User: The target is an extracellular solute-binding protein from Perkinsus.

Target sequence: MLVCPSIFHLARGRFGVMSQRSVGCCPAGTQVIYEVNVKCKDDETAKRFFGWLVNQGHVAEVMKNEGFSSAEVLMDAEDPLKLVARYVVDSMDDLEAYSSGPGVVLKKAGIEKFGDSFTATRRVLRSAHTVFK

Starting nanobody, numbered sequentially along the chain: EVQLVESGGGLVQPGRSLTLSCAASGFTFSSYVMGWYRQAPGKQRELVAAIGSKAAYYADSVKGRFTISRDNAKNSIYLQMNSLRPEDTALYYCAAHPFYTNDDYWGQGTQVTVSS

Predicted starting complex, target first:
Amino acid sequence: MLVCPSIFHLARGRFGVMSQRSVGCCPAGTQVIYEVNVKCKDDETAKRFFGWLVNQGHVAEVMKNEGFSSAEVLMDAEDPLKLVARYVVDSMDDLEAYSSGPGVVLKKAGIEKFGDSFTATRRVLRSAHTVFK
Amino acid sequence: EVQLVESGGGLVQPGRSLTLSCAASGFTFSSYVMGWYRQAPGKQRELVAAIGSKAAYYADSVKGRFTISRDNAKNSIYLQMNSLRPEDTALYYCAAHPFYTNDDYWGQGTQVTVSS
């Protein structure tokens, strides 16, 4: 993992202008997006998986972990067998703490319930820049 | 070729201690969450403890009695088991958990028997 310090300067003239001088670096403690990408084998499994994530509270249980600030459950627009649980986590440290134990337990719960009827992959993205309209 | 080799199991009396070891090869050890699992006869395999780069997790049934540790230089994890009870009797497995997929790696297990 590359860690780049961000340097912010507050102008002495009573006005602050904050700038990040290390464009392209990912500072430690940066908010991250954690995605669990699920492919189900058939429509029945996809419906049951969605129900487990949402109605039976799996996503809510993940959200109890320190540093998890929000979550979305997304369905692929073209493939009804693909689901995404997307979490916003305050820092990479929080995600690593989750992954060291609670994440293993929660992963195993899904495998126990669904067996070979799904596959899952994960992706981690660091928030580098956000624009609002 | 991923290999996980457990050792250190045996027969011990209640209240005594054991240390289990797991030697790993065939992958970048420091980047994996490692775990100890156990399976008693007629029961499902259960997570006992897991350790990542910064933190460890323990099942409630062993918290305060067991300690997981890792030595990245030796590609090894350890389970220090204190105050052993008959209900700790099980086959103990080492596991390696890739973060990006669900494709875990497993050892063959080492038997721990706690009996007077």

Advisor: All structures and binding outcomes discussed here are computed predictions, not measurements.

User: In the first trial, what does the binder mutation Phe99Tyr do to binding?

Advisor: It weakens predicted binding sharply. In CDR3, Phe99 rests against target Tyr34, Ser99 and Val124, whereas the tyrosine variant cannot be placed reliably on the target. Tyrosine adds only a hydroxyl, so this partly nonpolar site may lack the room or a hydrogen-bond partner for it. The starting sequence remains the working design.

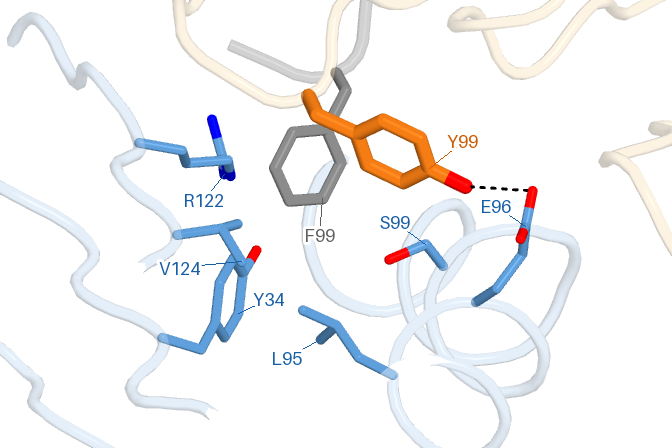
Phe99Tyr, with the old side chain in gray, the new one in orange, and target residues including Tyr34, Ser99 and Val124 in blue. Dashes in these pictures mark polar contacts in a single prediction; the text follows the consensus of the predictions, so the two can differ.

User: Is the Val33Leu variant worth synthesizing if my goal is tighter binding?

Advisor: No, it is predicted to bind worse. Val33 in CDR1 sits against target Ser100. Leucine keeps that contact and reaches target Val104, as does binder Leu47, but binder Asp104 loses its salt bridge to target Lys108. The longer side chain may disturb the wider fit, and valine stays.

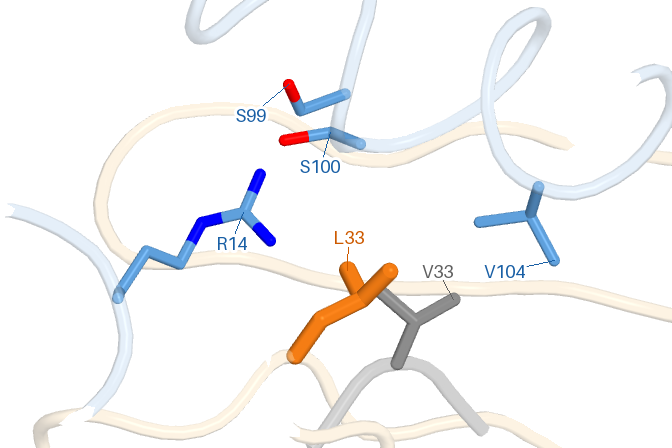
Val33Leu beside target Ser99, Ser100 and Val104.

User: Say whether Ser53Arg raises binding.

Advisor: It does, in the prediction. Ser53 in CDR2 only grazes target Glu96, while arginine lies against it, forming a salt bridge and a backbone hydrogen bond. Binder Gly52 gains a backbone hydrogen bond to target Ser100, although binder Lys54 gives up its own salt bridge to Glu96. A long, positive side chain seems to suit this acidic spot. Ser53Arg enters the working design.

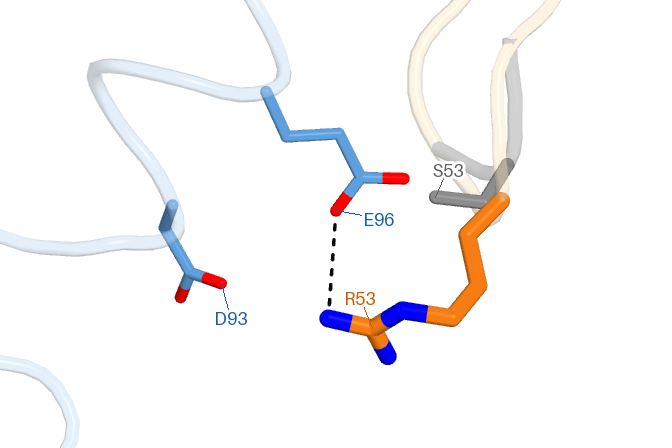
Ser53Arg with target Asp93 and Glu96.

User: Comment on whether Val33Ser favours or disfavours binding to the target.

Advisor: It strongly disfavours predicted binding. Valine touches target Ser100, but with serine no dependable bound arrangement emerges, leaving no new contacts to compare. A smaller, polar side chain plausibly removes nonpolar bulk that helps seat the binder. The working design keeps Val33.

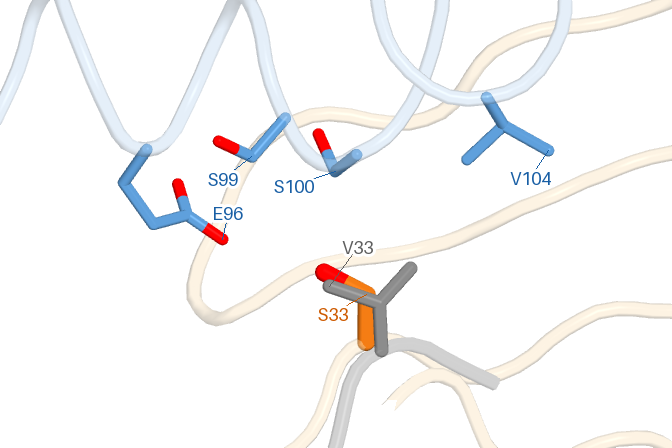
Val33Ser near target Glu96, Ser99, Ser100 and Val104.

User: Tag the Tyr57Trp variant with one of: better, worse, tie.

Advisor: Better, as modelled. At this CDR2 position, either ring lies over target Gly101, Pro102 and Val105. Binder Leu47 gains contact with target Val104, while binder Trp106 loses contact with target Lys108. The broader indole may cover the same largely nonpolar patch more fully. Tyr57Trp is carried forward.

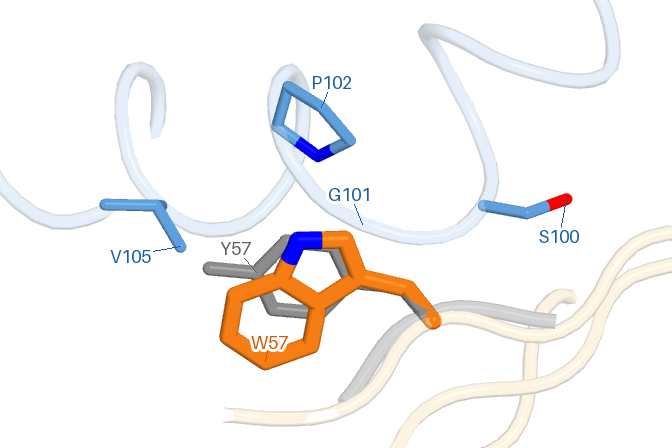
Tyr57Trp alongside target Gly101, Pro102 and Val105.

User: What does Asn102Tyr do to binding?

Advisor: It greatly weakens computed binding. Asn102 in CDR3 contacts target Lys107 and Ile111 and hydrogen-bonds to target Arg122. Tyrosine touches all of these plus target Phe118 and Ala120, and binder Phe99 gains a backbone hydrogen bond to Arg122, but the asparagine's hydrogen bond is gone. That loss, or crowding by the ring, may outweigh the extra contact. Asn102 stays.

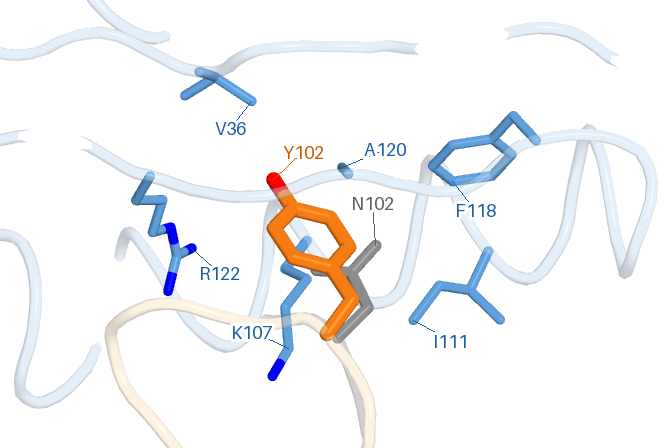
Asn102Tyr among target Lys107, Ile111, Phe118, Ala120 and Arg122.

User: Is the His97Gln variant worth making for tighter binding?

Advisor: No, it is expected to bind worse. Histidine and glutamine both meet target Val104 from this CDR3 position, so the contacts do not explain the drop. The working design retains His97.

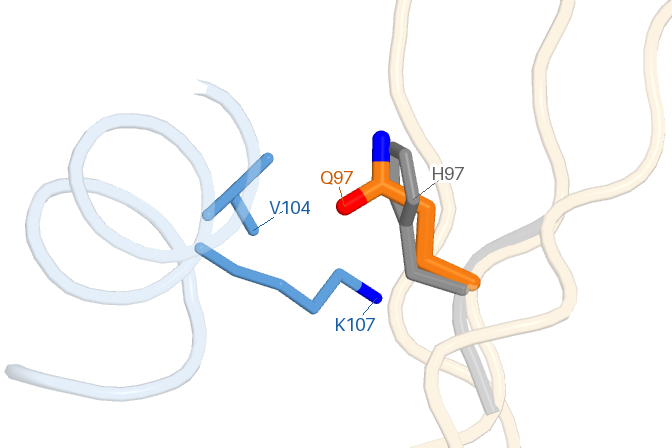
His97Gln with target Val104 and Lys107.

User: Say whether Val33Pro raises binding.

Advisor: It doesn't; predicted binding falls steeply. Proline gives up valine's contact with target Ser100 and only brushes target Ser99. Binder Gly52 loses its backbone hydrogen bond to Ser100, though binder Thr101 gains one to target Lys107. Proline probably fills the space poorly, and its ring may also strain the backbone. The mutation is dropped.

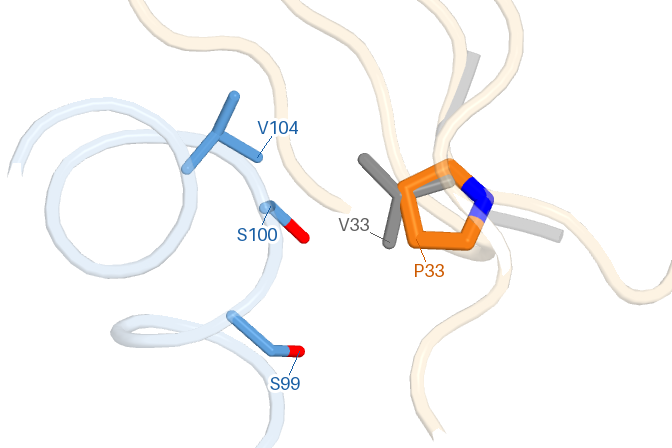
Val33Pro next to target Ser99, Ser100 and Val104.

User: Comment on whether Arg53Lys favours or disfavours binding.

Advisor: It does neither in the prediction. Lysine preserves the backbone hydrogen bond that arginine makes with target Glu96. Both are long and positively charged, which suggests that arginine's particular head group is dispensable here. With nothing gained, Arg53 stays.

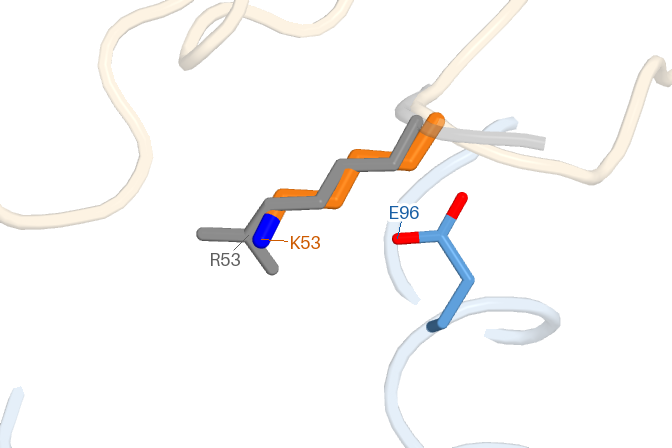
Arg53Lys beside target Glu96.

User: Tag Val33Ser, this time on the working design containing Trp57, as better, worse or tie.

Advisor: Worse, by a wide predicted margin. Valine's contact with target Ser100 disappears, and serine hardly reaches target Ser99. Binder Pro98 and Thr101 gain backbone hydrogen bonds to target Lys107 without rescuing the variant. Since leucine and proline also fare worse, the site seems to need valine's particular size and shape. Val33 is retained.

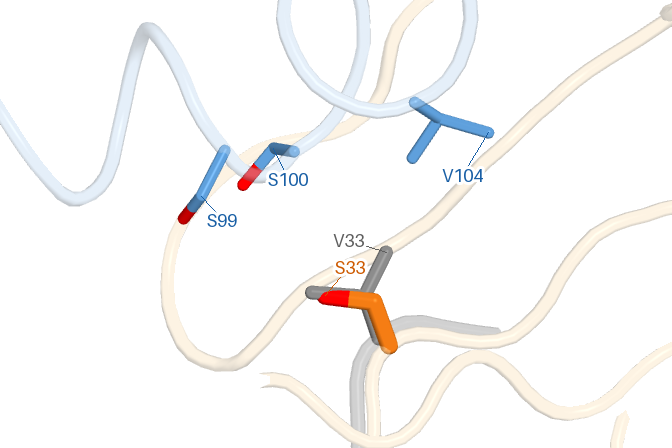
Val33Ser with target Ser99, Ser100 and Val104.

User: What does Asp104Gly do to binding?

Advisor: It weakens modelled binding severely. Asp104 in CDR3 forms salt bridges with target Lys107 and Lys108, and the glycine variant has no trustworthy placement on the target. Removing the side chain takes away a polar partner for the lysines and may also loosen the loop. Asp104 stays in the working design.

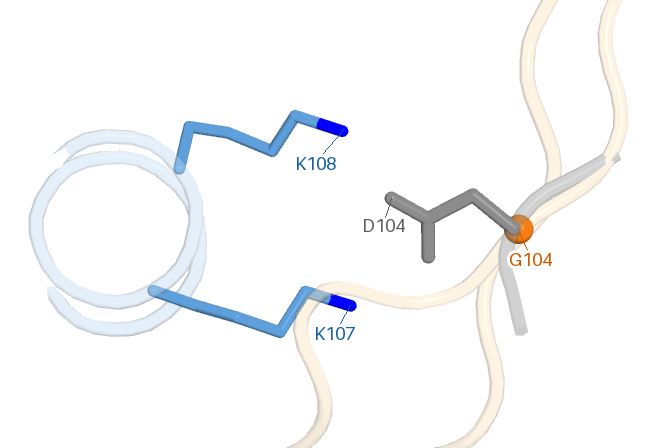
Asp104Gly laid onto the earlier design's pose, with target Lys107 and Lys108.

User: If I want tighter binding, is the Ala55Trp variant worth synthesizing?

Advisor: Yes, likely so, as predicted binding improves. Ala55 in CDR2 touches only target Glu96, whereas tryptophan spreads across Asp93, Glu96 and Ala97 on that target helix. Backbone hydrogen bonds are lost between binder Gly52 and target Ser100, and from binder Arg53 and Lys54 to target Glu96. The added surface coverage apparently more than repays them. Ala55Trp joins the working design.

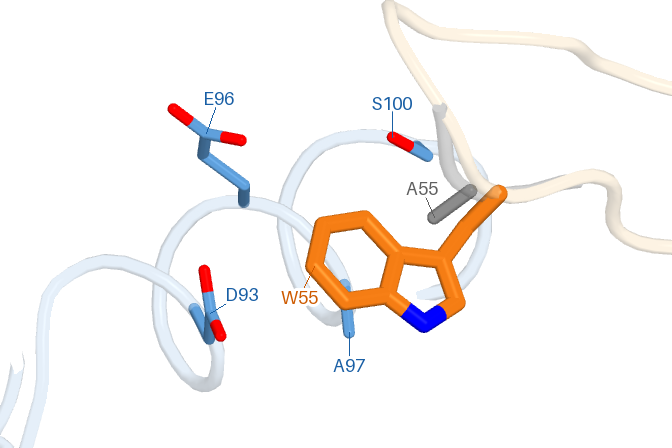
Ala55Trp alongside target Asp93, Glu96, Ala97 and Ser100.

User: Say whether Tyr100Phe raises binding.

Advisor: It doesn't; it lowers computed binding. Tyr100 in CDR3 makes a backbone-to-backbone hydrogen bond with Arg122 on a target strand. Phenylalanine keeps that bond and also leans against Arg122. The hydroxyl seems to matter, but the contacts do not show why. Tyr100 is kept.

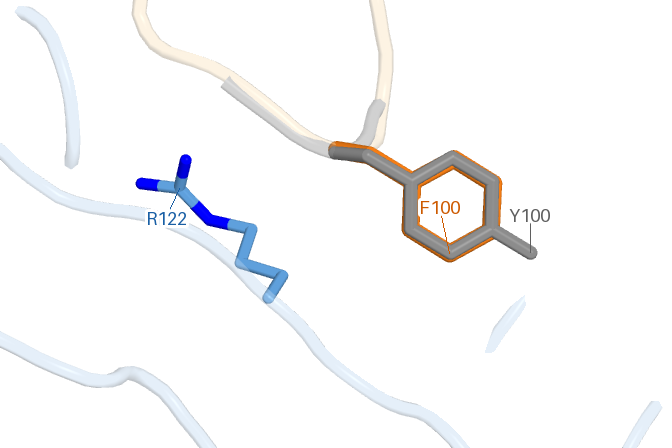
Tyr100Phe next to target Arg122.

User: Comment on whether Ala50Thr favours or disfavours binding to the target.

Advisor: It favours binding, as predicted. Ala50 in CDR2 only skims target Ser100 and Gly101. Threonine hydrogen-bonds to the backbone of Ser100 and presses against target Val104, although binder Trp57 loses contact with target Pro102. With a hydroxyl and a methyl group, threonine seems well matched to a small space bordered by polar backbone and a nonpolar side chain. Ala50Thr is carried forward.

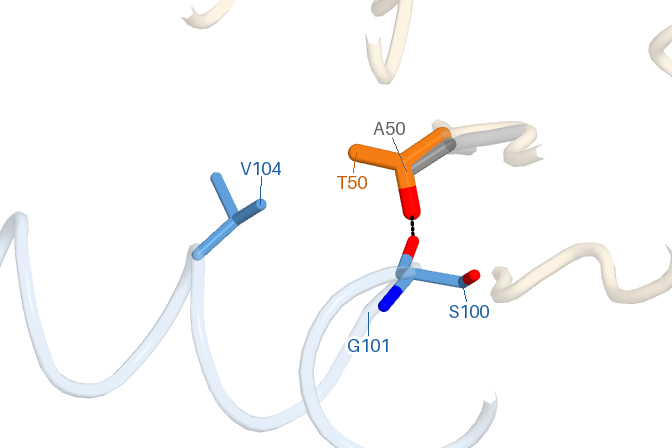
Ala50Thr with target Ser100, Gly101 and Val104.

User: Tag the Thr50Tyr variant with one of: better, worse, tie.

Advisor: Worse, and the predicted loss is large. Tyrosine trades threonine's interactions with target Ser100 and Val104 for contact with target Gly101, and the binder shifts position. Binder Leu47 leaves target Val104, and binder Lys54 and Trp55 lose their hold on target Asp93. Binder Phe99 picks up target Tyr98, Gly103 and Lys107. The ring is probably too large for the original fit, and Thr50 stays.

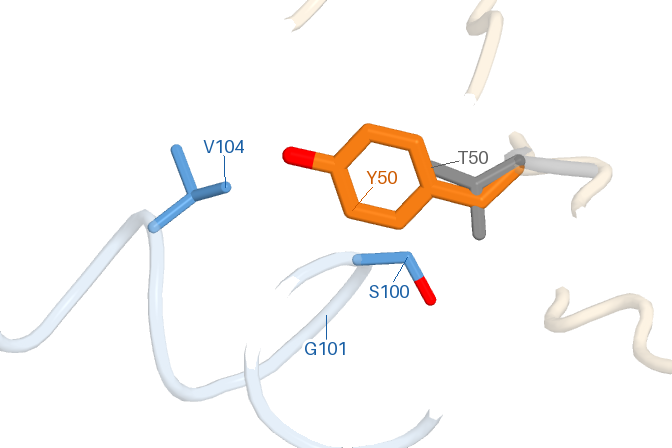
Thr50Tyr with the old binder laid onto the new pose, showing target Ser100, Gly101 and Val104.

User: What does Asp104Asn do to binding?

Advisor: Nothing notable; predicted binding holds steady. The salt bridges to target Lys107 and Lys108 give way to a hydrogen bond with Lys107. Binder Pro98 and Thr101 gain backbone hydrogen bonds to that lysine, and binder Leu47 reaches target Val105. Set beside the glycine trial, this suggests that a polar side chain can suffice without a negative charge. The working design keeps Asp104.

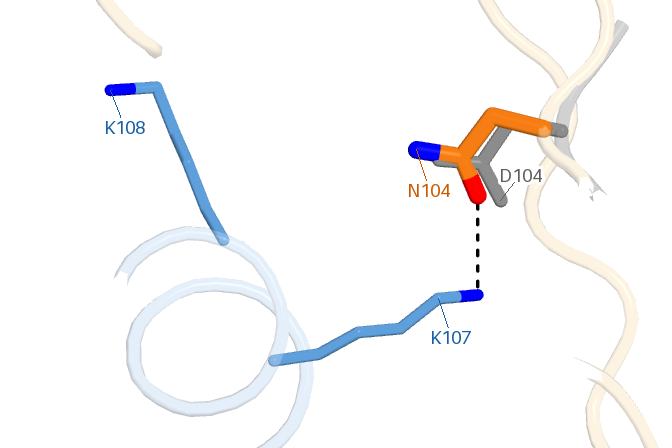
Asp104Asn beside target Lys107 and Lys108.

User: Is the Thr101Val variant worth synthesizing if my goal is tighter binding?

Advisor: Probably not; modelled binding looks unchanged. Threonine and valine have similar shapes, and at this CDR3 position each makes only glancing contact with target Lys107, Ala120 and Arg122. The hydroxyl appears to contribute little. Thr101 remains.

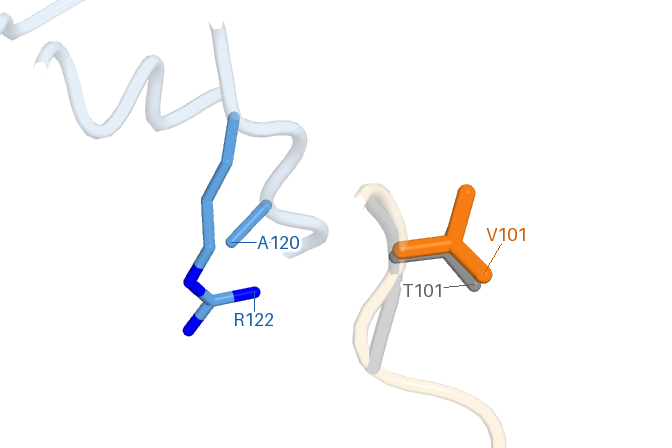
Thr101Val near target Ala120 and Arg122.

User: Say whether His97Trp raises binding.

Advisor: It doesn't; it lowers predicted binding. Tryptophan still meets target Val104, but binder Thr50 loses that residue, binder Phe99 loses contact with target Arg122, and binder Asp104 loses its salt bridge to target Lys107. New hydrogen bonds from binder Tyr37 and Pro98 to target Lys108 and Lys107 do not compensate, nor does binder Trp57 regaining target Pro102. As glutamine also fares worse, histidine's compact ring may simply fit better. His97 stays.

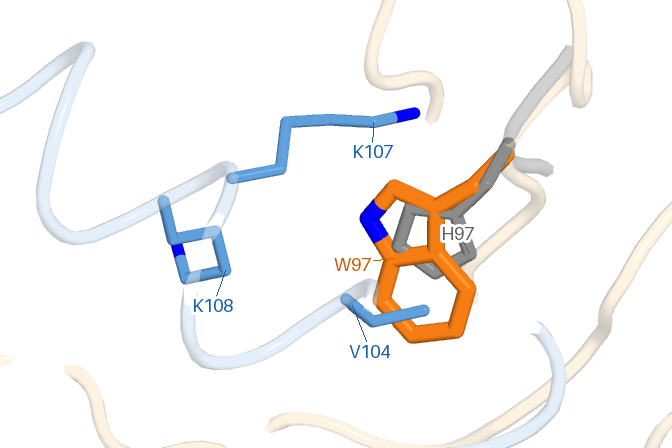
His97Trp with target Val104, Lys107 and Lys108.

User: Which design comes out best overall?

Advisor: The working design carrying Ala50Thr, Ser53Arg, Ala55Trp and Tyr57Trp, all in CDR2. It is predicted to bind far better than the starting nanobody, and its interface is modelled with confidence.

Final sequence: EVQLVESGGGLVQPGRSLTLSCAASGFTFSSYVMGWYRQAPGKQRELVATIGRKWAWYADSVKGRFTISRDNAKNSIYLQMNSLRPEDTALYYCAAHPFYTNDDYWGQGTQVTVSS

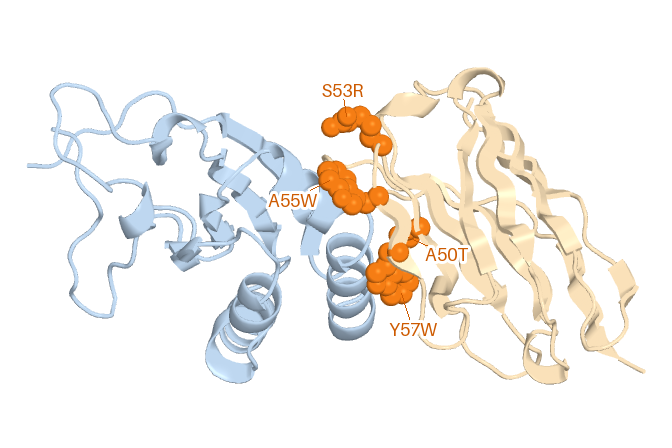
The whole final complex, with the target in pale blue, the binder in pale orange and side chains that differ from the start as orange spheres.

User: What does this target want from a binder?

Advisor: The predictions favour a CDR2 that covers the target from Asp93 to Val105. On the binder, that means a long, positive side chain at 53 beside Lys54, facing target Asp93 and Glu96. It also means tryptophans at 55 and 57 for broad surface contact, and a compact threonine at 50 to reach the backbone of target Ser100. From the framework, Tyr37 and Leu47 touch target Lys108 and Val104, respectively.

Elsewhere on the binder, they favour keeping the small branched Val33, the rings of His97 and Phe99, and Tyr100 and Asn102, which hydrogen-bond to target Arg122. Binder position 104 suits a polar partner for target Lys107, either aspartate or asparagine, while 101 accepts threonine or valine.

They argue against tyrosine at binder positions 50, 99 or 102, glycine at 104, phenylalanine at 100, glutamine or tryptophan at 97, and leucine, serine or proline at 33. Extra contact alone is a poor guide, since a larger side chain seems to help only where the target leaves room for it.